# Nanobody variants against a Clostridium phage XkdN-like protein

This site on the phage XkdN-like protein from Clostridium posed a mixed chemical problem. Aliphatic side chains on its helices lay beside loops bearing acidic groups and exposed backbone. A binder had to cover the nonpolar surface while compensating any polar groups it took out of water.

Target sequence: MQLTIENLLESKGIIEGETGVKTTNLGIKRLGGEITIQSLDPKKLEQILKEANSGKSTLELNKKIIYMSVIDPNLKDNELLKGYGCKNNPYEIVEKIFTITEIGIIADKIAKLNGLDDVKNLEDFVVEIKN

Starting nanobody (VHH) sequence: QLQLVESGGGLVQAGGSLRLSCTASGSLRAMGWFRQGPGKEREFVAYISAAGFNTYYADSVKGRFTISRDNAKNTLYLQMNSLKSEDTAVYYCAAITTSNYFFFDVWGKGTRVTVSS

Modelled complex:
Amino acid sequence: MQLTIENLLESKGIIEGETGVKTTNLGIKRLGGEITIQSLDPKKLEQILKEANSGKSTLELNKKIIYMSVIDPNLKDNELLKGYGCKNNPYEIVEKIFTITEIGIIADKIAKLNGLDDVKNLEDFVVEIKN
Amino acid sequence: QLQLVESGGGLVQAGGSLRLSCTASGSLRAMGWFRQGPGKEREFVAYISAAGFNTYYADSVKGRFTISRDNAKNTLYLQMNSLKSEDTAVYYCAAITTSNYFFFDVWGKGTRVTVSS
């Protein structure tokens, strides 16, 4: 069956979810709760890749990745940043809340949410139609 | 010891094309191209994931440059079209050997590209 303009408009929520930002929840055992991460859009990934050659450590890159990707709890909340003394250097909130090991694992999950581990099955998405 | 060797640099007129190659002495995960222009910091050019399914480009080269890889030959490529004088730089091949996705820990010695007006 041929896709139509009306089908695409009616499916807008699904389409934006599948061509847009992906999210998932991660359990943090030490803290007894979950965080929600989102995939980074191509512009944010380009920004991180530009900074990868600036002499910054893996930790500094991972803090930025996590700060940009975690949407719940909101790491940009002013009261949170004030409470940890991070208003002038907000990326530091990540190291205030998470251990070095947790930071590495969370950053790895964010990269995988962006598909950078190359785990894809193309036939799950698009199939060739034989006539 | 793991080595990255670039080739294909040279002098080219603006509007021209060049293809850079980088041969690795072994299998690698993600790879990328970086460049350092005269008096500038080294900057990101292009990224390719281990299997080649994901590519990213700096805005300044998007639409003009194409990164690719041939994993059977352990070779990374950069096709550079519509070259501009601001593309003049030493181009470095870089690779990730660890489990992360963004930190390049192996670097080539670079190949010089000069774009004349």
């Amino acid at each position: 069956m041929q896709l139509t303009i009306e089908n695409l408009l009616e499916s807008k929520g699904i389409i934006e979810g599948e061509t847009g930002v992906k999210t998932t929840n991660l359990g943090i055992k030490r803290l007894g709760g979950e965080i929600t991460i989102q995939s980074l859009d191509p512009k944010k990934l380009e920004q991180i890749l530009k900074e990868a050659n600036s002499g910054k450590s893996t930790l500094e890159l991972n803090k930025k990745i996590i700060y940009m990707s975690v949407i719940d709890p909101n790491l940009k909340d002013n009261e949170l940043l004030k409470g940890y003394g991070c208003k002038n250097n907000p990326y530091e909130i990540v190291e205030k809340i998470f251990t070095i090991t947790e930071i590495g694992i969370i950053a790895d999950k964010i990269a995988k949410l962006n598909g950078l581990d190359d785990v894809k099955n193309l036939e799950d998405f698009v199939v060739e139609i034989k006539n | 010891q793991l080595q990255l060797v670039e080739s294909g640099g040279g002098l080219v007129q603006a509007g021209g094309s060049l293809r850079l190659s980088c041969t690795a002495s072994g299998s690698l995960r993600a790879m990328g191209w970086f460049r350092q222009g005269p008096g500038k910091e080294r900057e990101f050019v292009a990224y390719i994931s281990a299997a080649g399914f994901n590519t990213y480009y700096a805005d300044s080269v998007k639409g003009r440059f194409t990164i690719s890889r041939d994993n059977a030959k352990n070779t990374l490529y950069l096709q550079m079209n519509s070259l501009k004088s601001e593309d003049t730089a030493v181009y470095y091949c870089a690779a990730i050997t660890t489990s992360n996705y963004f930190f390049f820990d192996v670097w080539g010695k670079g190949t010089r590209v000069t774009v004349s007006s």

All structures and binding effects described here were computed, and none was measured. Numbering is sequential along each chain and follows no antibody scheme. Each step mutated the template, meaning the best nanobody so far, and was compared with it.

## Step 1: S49T/F53S/N100T

The net result of S49T/F53S/N100T was poorer predicted binding. In the template, binder S49 and the backbone of F53 hydrogen-bonded to target D118, while binder N100 had no steady partner. The variant could not be placed reliably, so the contacts did not reveal which mutation was responsible.

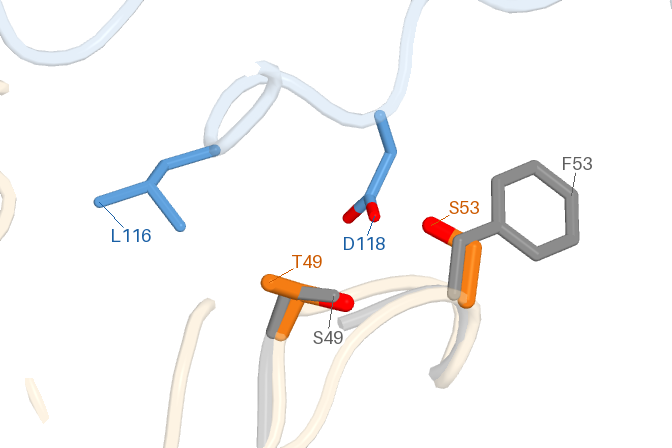
F53S and S49T overlaid on the template's pose near target L116 and D118, with old side chains gray, new ones orange and target residues blue. Dashes in these pictures mark polar contacts in a single prediction; only those that persist from model to model count as bonds in the text.

## Step 2: Y101F

With Y101F, predicted binding went down. Binder Y101 had rested against target A111, K112, L116 and D117, and the variant's binding mode was uncertain. Because phenylalanine lacks only the hydroxyl, the result suggested that this partly polar surface favored a ring with a polar tip.

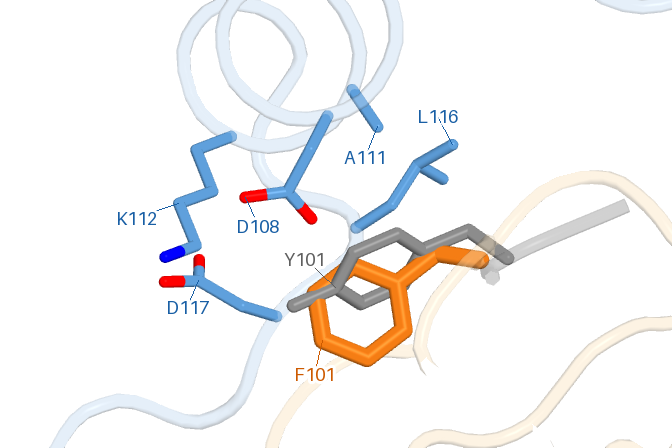
Y101F beside target D108, A111, K112, L116 and D117.

## Step 3: Y56F

Once Y56F was in the sequence, computed affinity was higher. Both rings lay against target L45, L49 and L116, while elsewhere a hydrogen bond from the binder's R42 backbone to target N53 disappeared. Leucine side chains offer a hydroxyl no partner, so removing it plausibly made the ring cheaper to bury. Y56F was carried forward.

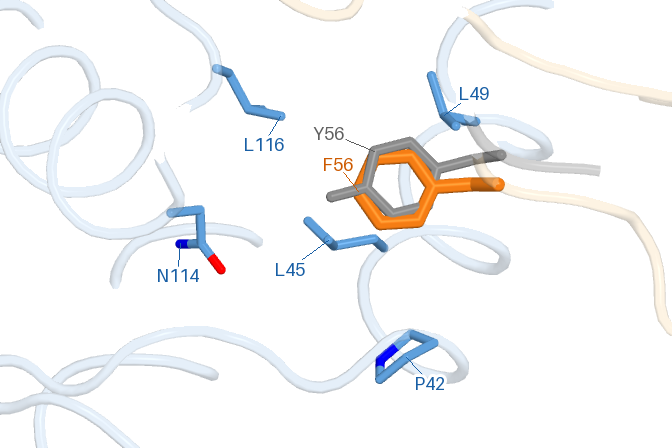
Y56F among target P42, L45, L49, N114 and L116.

## Step 4: A50L/Y101E/F104V

Overall, A50L/Y101E/F104V gave far poorer predicted binding. The binder's A50 backbone had bonded to target D118, binder Y101 had covered target A111, L116 and D117, and binder F104 had only grazed target L49 and N53. No dependable complex emerged. Glutamate may have been repelled by the acidic loop, although its effect was not isolated.

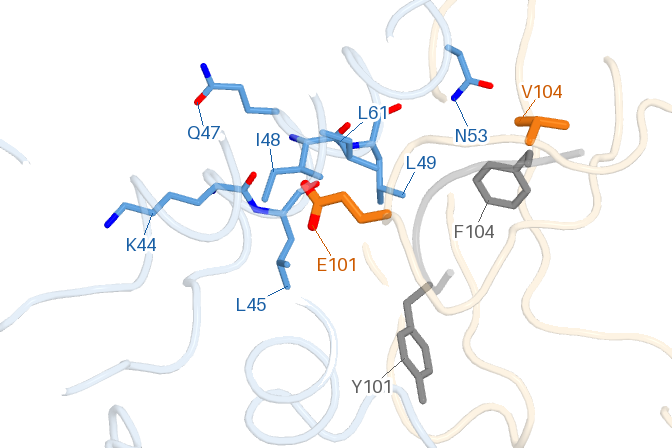
Y101E and F104V overlaid on the template's pose, with target L45, I48, L49, N53 and L61.

## Step 5: A50R/F53D/Y101K

With A50R/F53D/Y101K, modelled binding fell sharply. In the template, binder A50 bonded through its backbone to target D118, and binder F53 lay against target D118 and K120. The variant, whose position was unresolved, introduced charges at both sites and replaced the Y101 ring with lysine. Adding positive charge toward an acidic loop did not pay off in this combination.

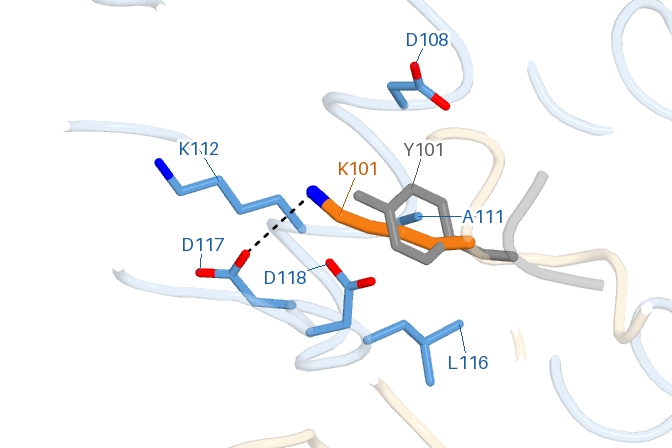
Y101K near target A111, K112, L116, D117 and D118.

## Step 6: S49R

Once S49R was introduced, expected affinity was much lower. The small hydroxyl of binder S49 had hydrogen-bonded to target D118. Arginine can pair with aspartate, but no convincing arrangement was found, and it was probably too long for the space that serine occupied.

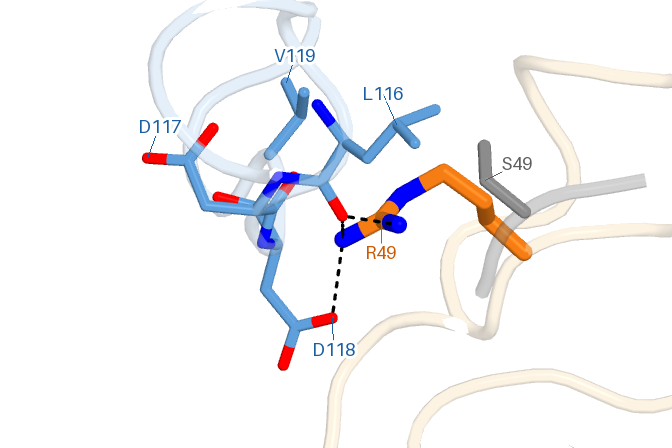
S49R beside target L116, D117, D118 and V119.

## Step 7: F102M

The outcome of F102M was far poorer predicted binding. Binder F102 had sat within a hydrophobic patch formed by target L45, I48, L49, I65 and L116. The variant could not be docked with confidence. Methionine is also nonpolar, so the loss suggested a need for the breadth and rigidity of a ring.

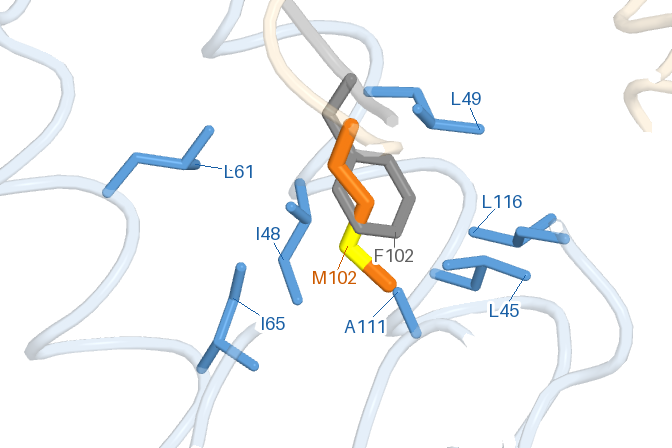
F102M among target L45, I48, L49, I65 and L116.

## Step 8: Y101A

With Y101A, computed binding dropped steeply. Alanine removed both the hydroxyl and the ring that had covered target A111, L116 and D117, and the complex was poorly defined. The penalty exceeded that of Y101F, implying that the ring contributed in its own right.

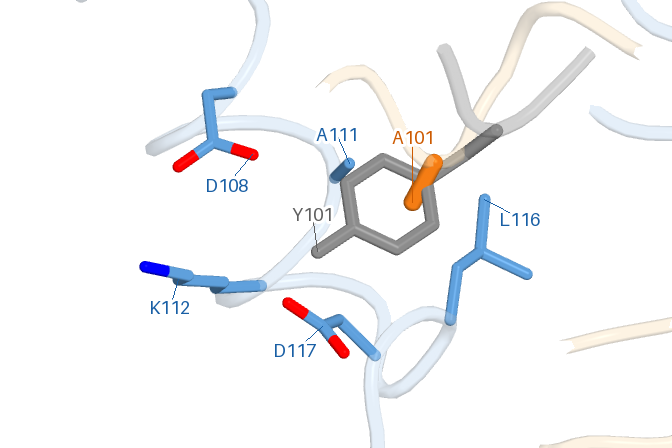
Y101A near target A111, K112, L116 and D117.

## Step 9: F103Q

Once F103Q was in place, predicted affinity was higher. Binder F103 had contacted only target A52. Glutamine kept that contact, reached target T58 and L61, and hydrogen-bonded to T58 and the backbone of target K56. An amide apparently suited this junction of helix and loop, whose polar groups a phenyl ring could not satisfy. F103Q joined Y56F in the template.

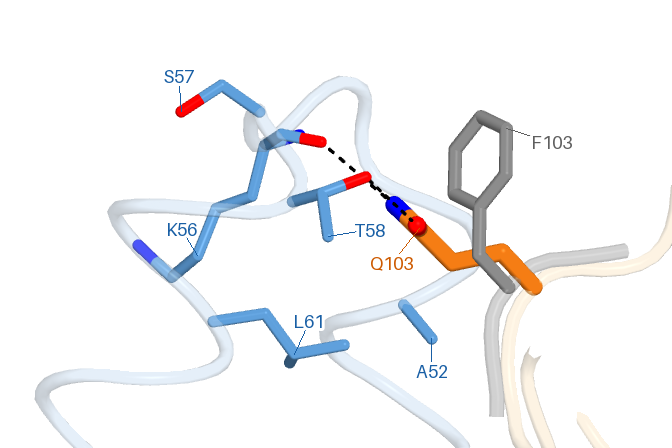
F103Q beside target A52, K56, S57, T58 and L61.

## Step 10: A51S/F53S/N54I

Taken together, A51S/F53S/N54I gave poorer modelled binding. Binder residues 51 and 53 left target D118 and merely brushed target L122. Binder I54 still met target L116 but lacked asparagine's hydrogen bond to the target G115 backbone. Binder S49 and A50 also lost their bonds to target D118.

Elsewhere, binder F56 gained contact with target P42 and E46, and binder Q103 bonded to the target A52 backbone. These gains seemingly could not offset the loosened hold on the acidic loop.

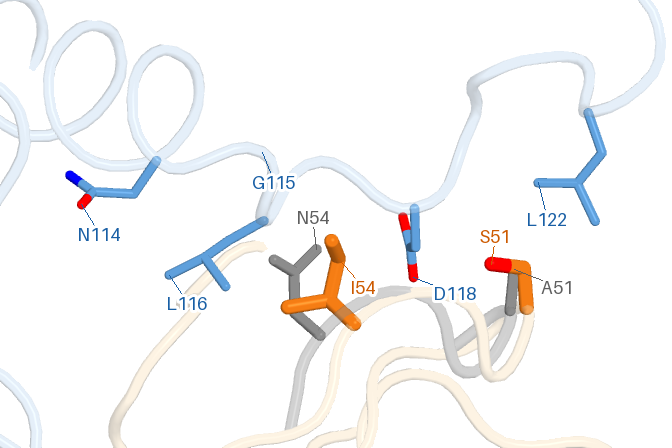
N54I and A51S near target G115, L116, D118 and L122.

## Step 11: F56V/Y101N/F102L

With F56V/Y101N/F102L, predicted binding declined greatly. All the replaced rings had touched target L116, and binder F56 and F102 had also covered target L45 and L49. The smaller side chains probably left this surface underpacked, but the model was too uncertain to show it.

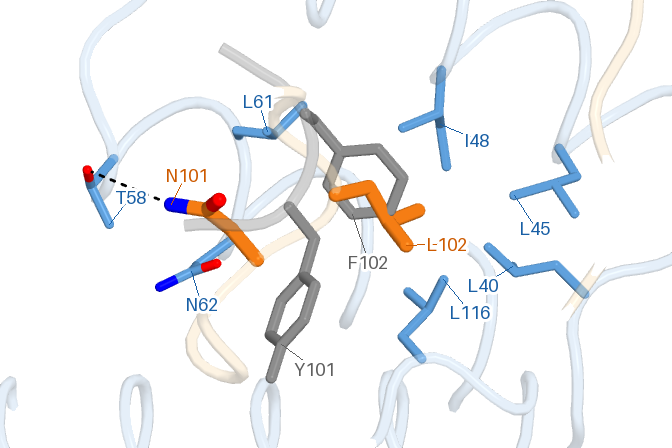
F102L and Y101N with target L45, I48, T58, L61 and L116.

## Step 12: N54Q/Y101K/Q103M

Once N54Q/Y101K/Q103M was present, computed affinity was far lower. Binder N54 had bonded to the target G115 backbone, and binder Q103 to target K56 and T58. Methionine could not reproduce the amide's bonds, and lysine lacked the flat packing face of binder Y101. Without a trustworthy structure, the loss could not be apportioned.

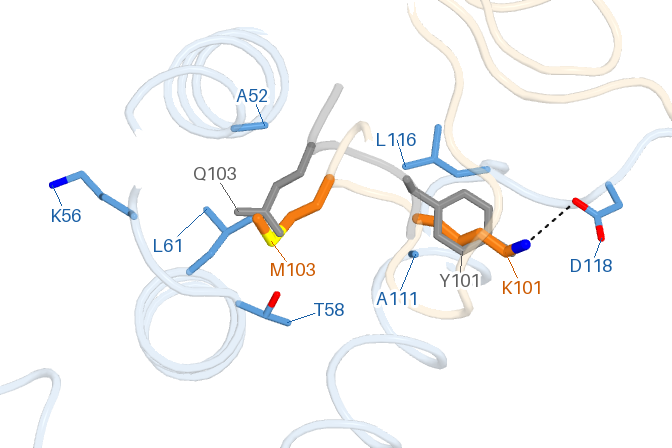
Q103M and Y101K with target K56, T58, A111, L116 and D118.

## Step 13: Y47N/F102Q/Q103V

The net effect of Y47N/F102Q/Q103V was much poorer expected binding. Binder Y47 and F102 had both leaned on target L49, and binder Q103 had bonded to target K56 and T58. No reliable geometry was obtained. Amides facing nonpolar surface and valine facing polar groups were each plausible mismatches.

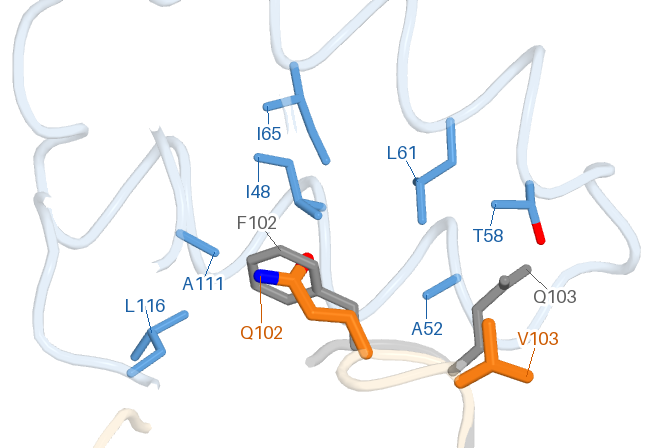
F102Q and Q103V overlaid on the template's pose near target I48, A52, T58, L61 and I65.

## Step 14: F53K/F56M/Q103M

With F53K/F56M/Q103M, modelled binding went down sharply. Binder K53 kept contact with target D118 but not K120, and binder M56 kept target L45 and L49 but not L116. Binder M103 lay against target S57 and T58 without glutamine's hydrogen bonds. New bonds from binder Y47 to the target L116 backbone and from binder N100 to target N62 apparently did not compensate.

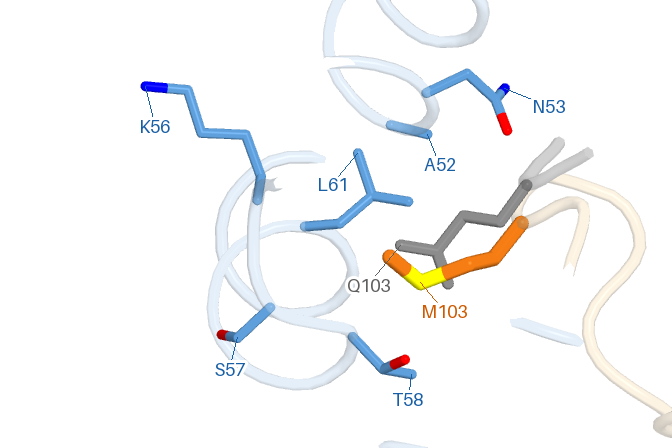
Q103M beside target A52, K56, S57, T58 and L61.

## Step 15: S49T/F53S/F102Y

Once S49T/F53S/F102Y was in the sequence, predicted affinity was higher. Binder T49 preserved the bond to target D118 and added contact with target L116, plausibly through its methyl group. Where binder F53 had only packed, S53 hydrogen-bonded to target D118 and N121. Binder Y102 stayed in the hydrophobic patch, exchanging target L45 for L61 and A111, and its backbone bonded to target N53.

Further bonds linked the binder's G52 backbone to target D118, binder Y101 to target D117, and binder Q103 to the target A52 backbone. S49T/F53S had fared worse alongside N100T in step 1, but the template also differed, so no single mutation could be credited. All three were carried forward.

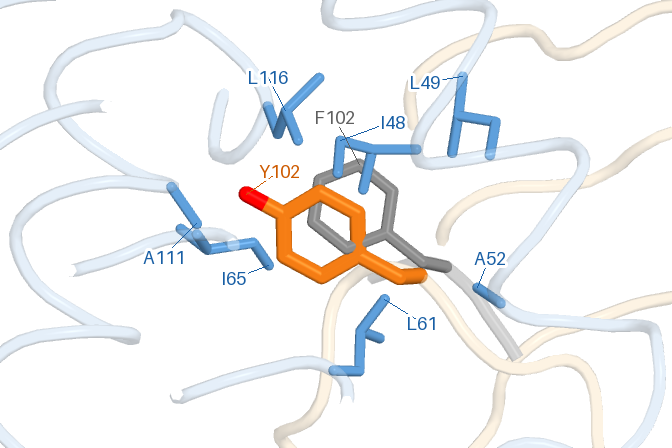
F102Y among target I48, L49, L61, I65, A111 and L116.

## Step 16: Y101S

The result of Y101S was far poorer computed binding. Binder Y101 had covered target A111, L116 and D117 and hydrogen-bonded to D117. The variant found no well-defined position. Serine retained a hydroxyl but presumably lacked the reach and packing surface of tyrosine.

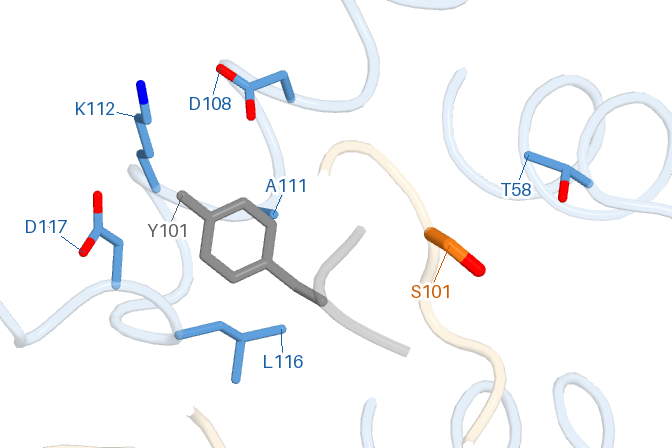
Y101S overlaid on the template's pose near target A111, K112, L116 and D117.

## The S49T/F53S/Y56F/F102Y/F103Q design

The best design was the template from step 15. Its predicted binding was far better than that of the starting nanobody, and its interface was modelled with moderate confidence.

Final sequence: QLQLVESGGGLVQAGGSLRLSCTASGSLRAMGWFRQGPGKEREFVAYITAAGSNTFYADSVKGRFTISRDNAKNTLYLQMNSLKSEDTAVYYCAAITTSNYYQFDVWGKGTRVTVSS

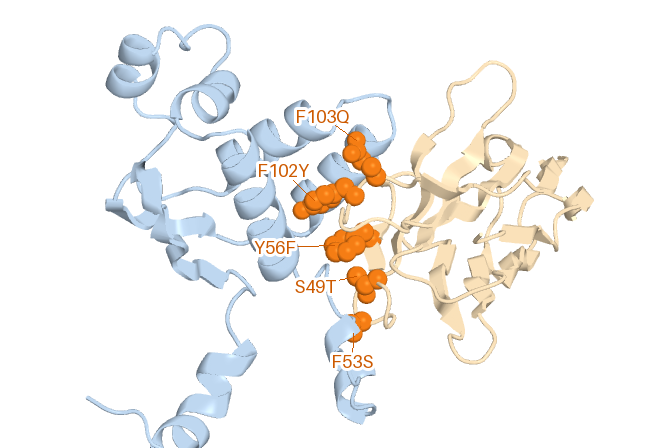
The final complex, with the target pale blue, the binder pale orange and side chains that differ from the start as orange spheres.

## What the predictions favored

On the nonpolar surface around target L49 and L116, the predictions favored aromatic rings: phenylalanine at binder position 56 and tyrosine or phenylalanine at 102, flanked by binder F44 and Y47. At binder position 101, tyrosine outperformed every replacement tried, probably because it combined packing with a hydroxyl near target D117.

At the polar margins, they favored neutral hydrogen-bonding groups. Small residues at binder positions 49 to 53 surrounded target D118 with hydroxyls and backbone amides. Binder N54 engaged the target G115 backbone, and glutamine at binder position 103 engaged target T58 and nearby backbone.

The predictions disfavored a bulky charged residue at binder position 49, a hydroxyl on the ring at 56, loss of either ring at 101 or 102, and combinations that gave up the hydrogen bonds to target D118.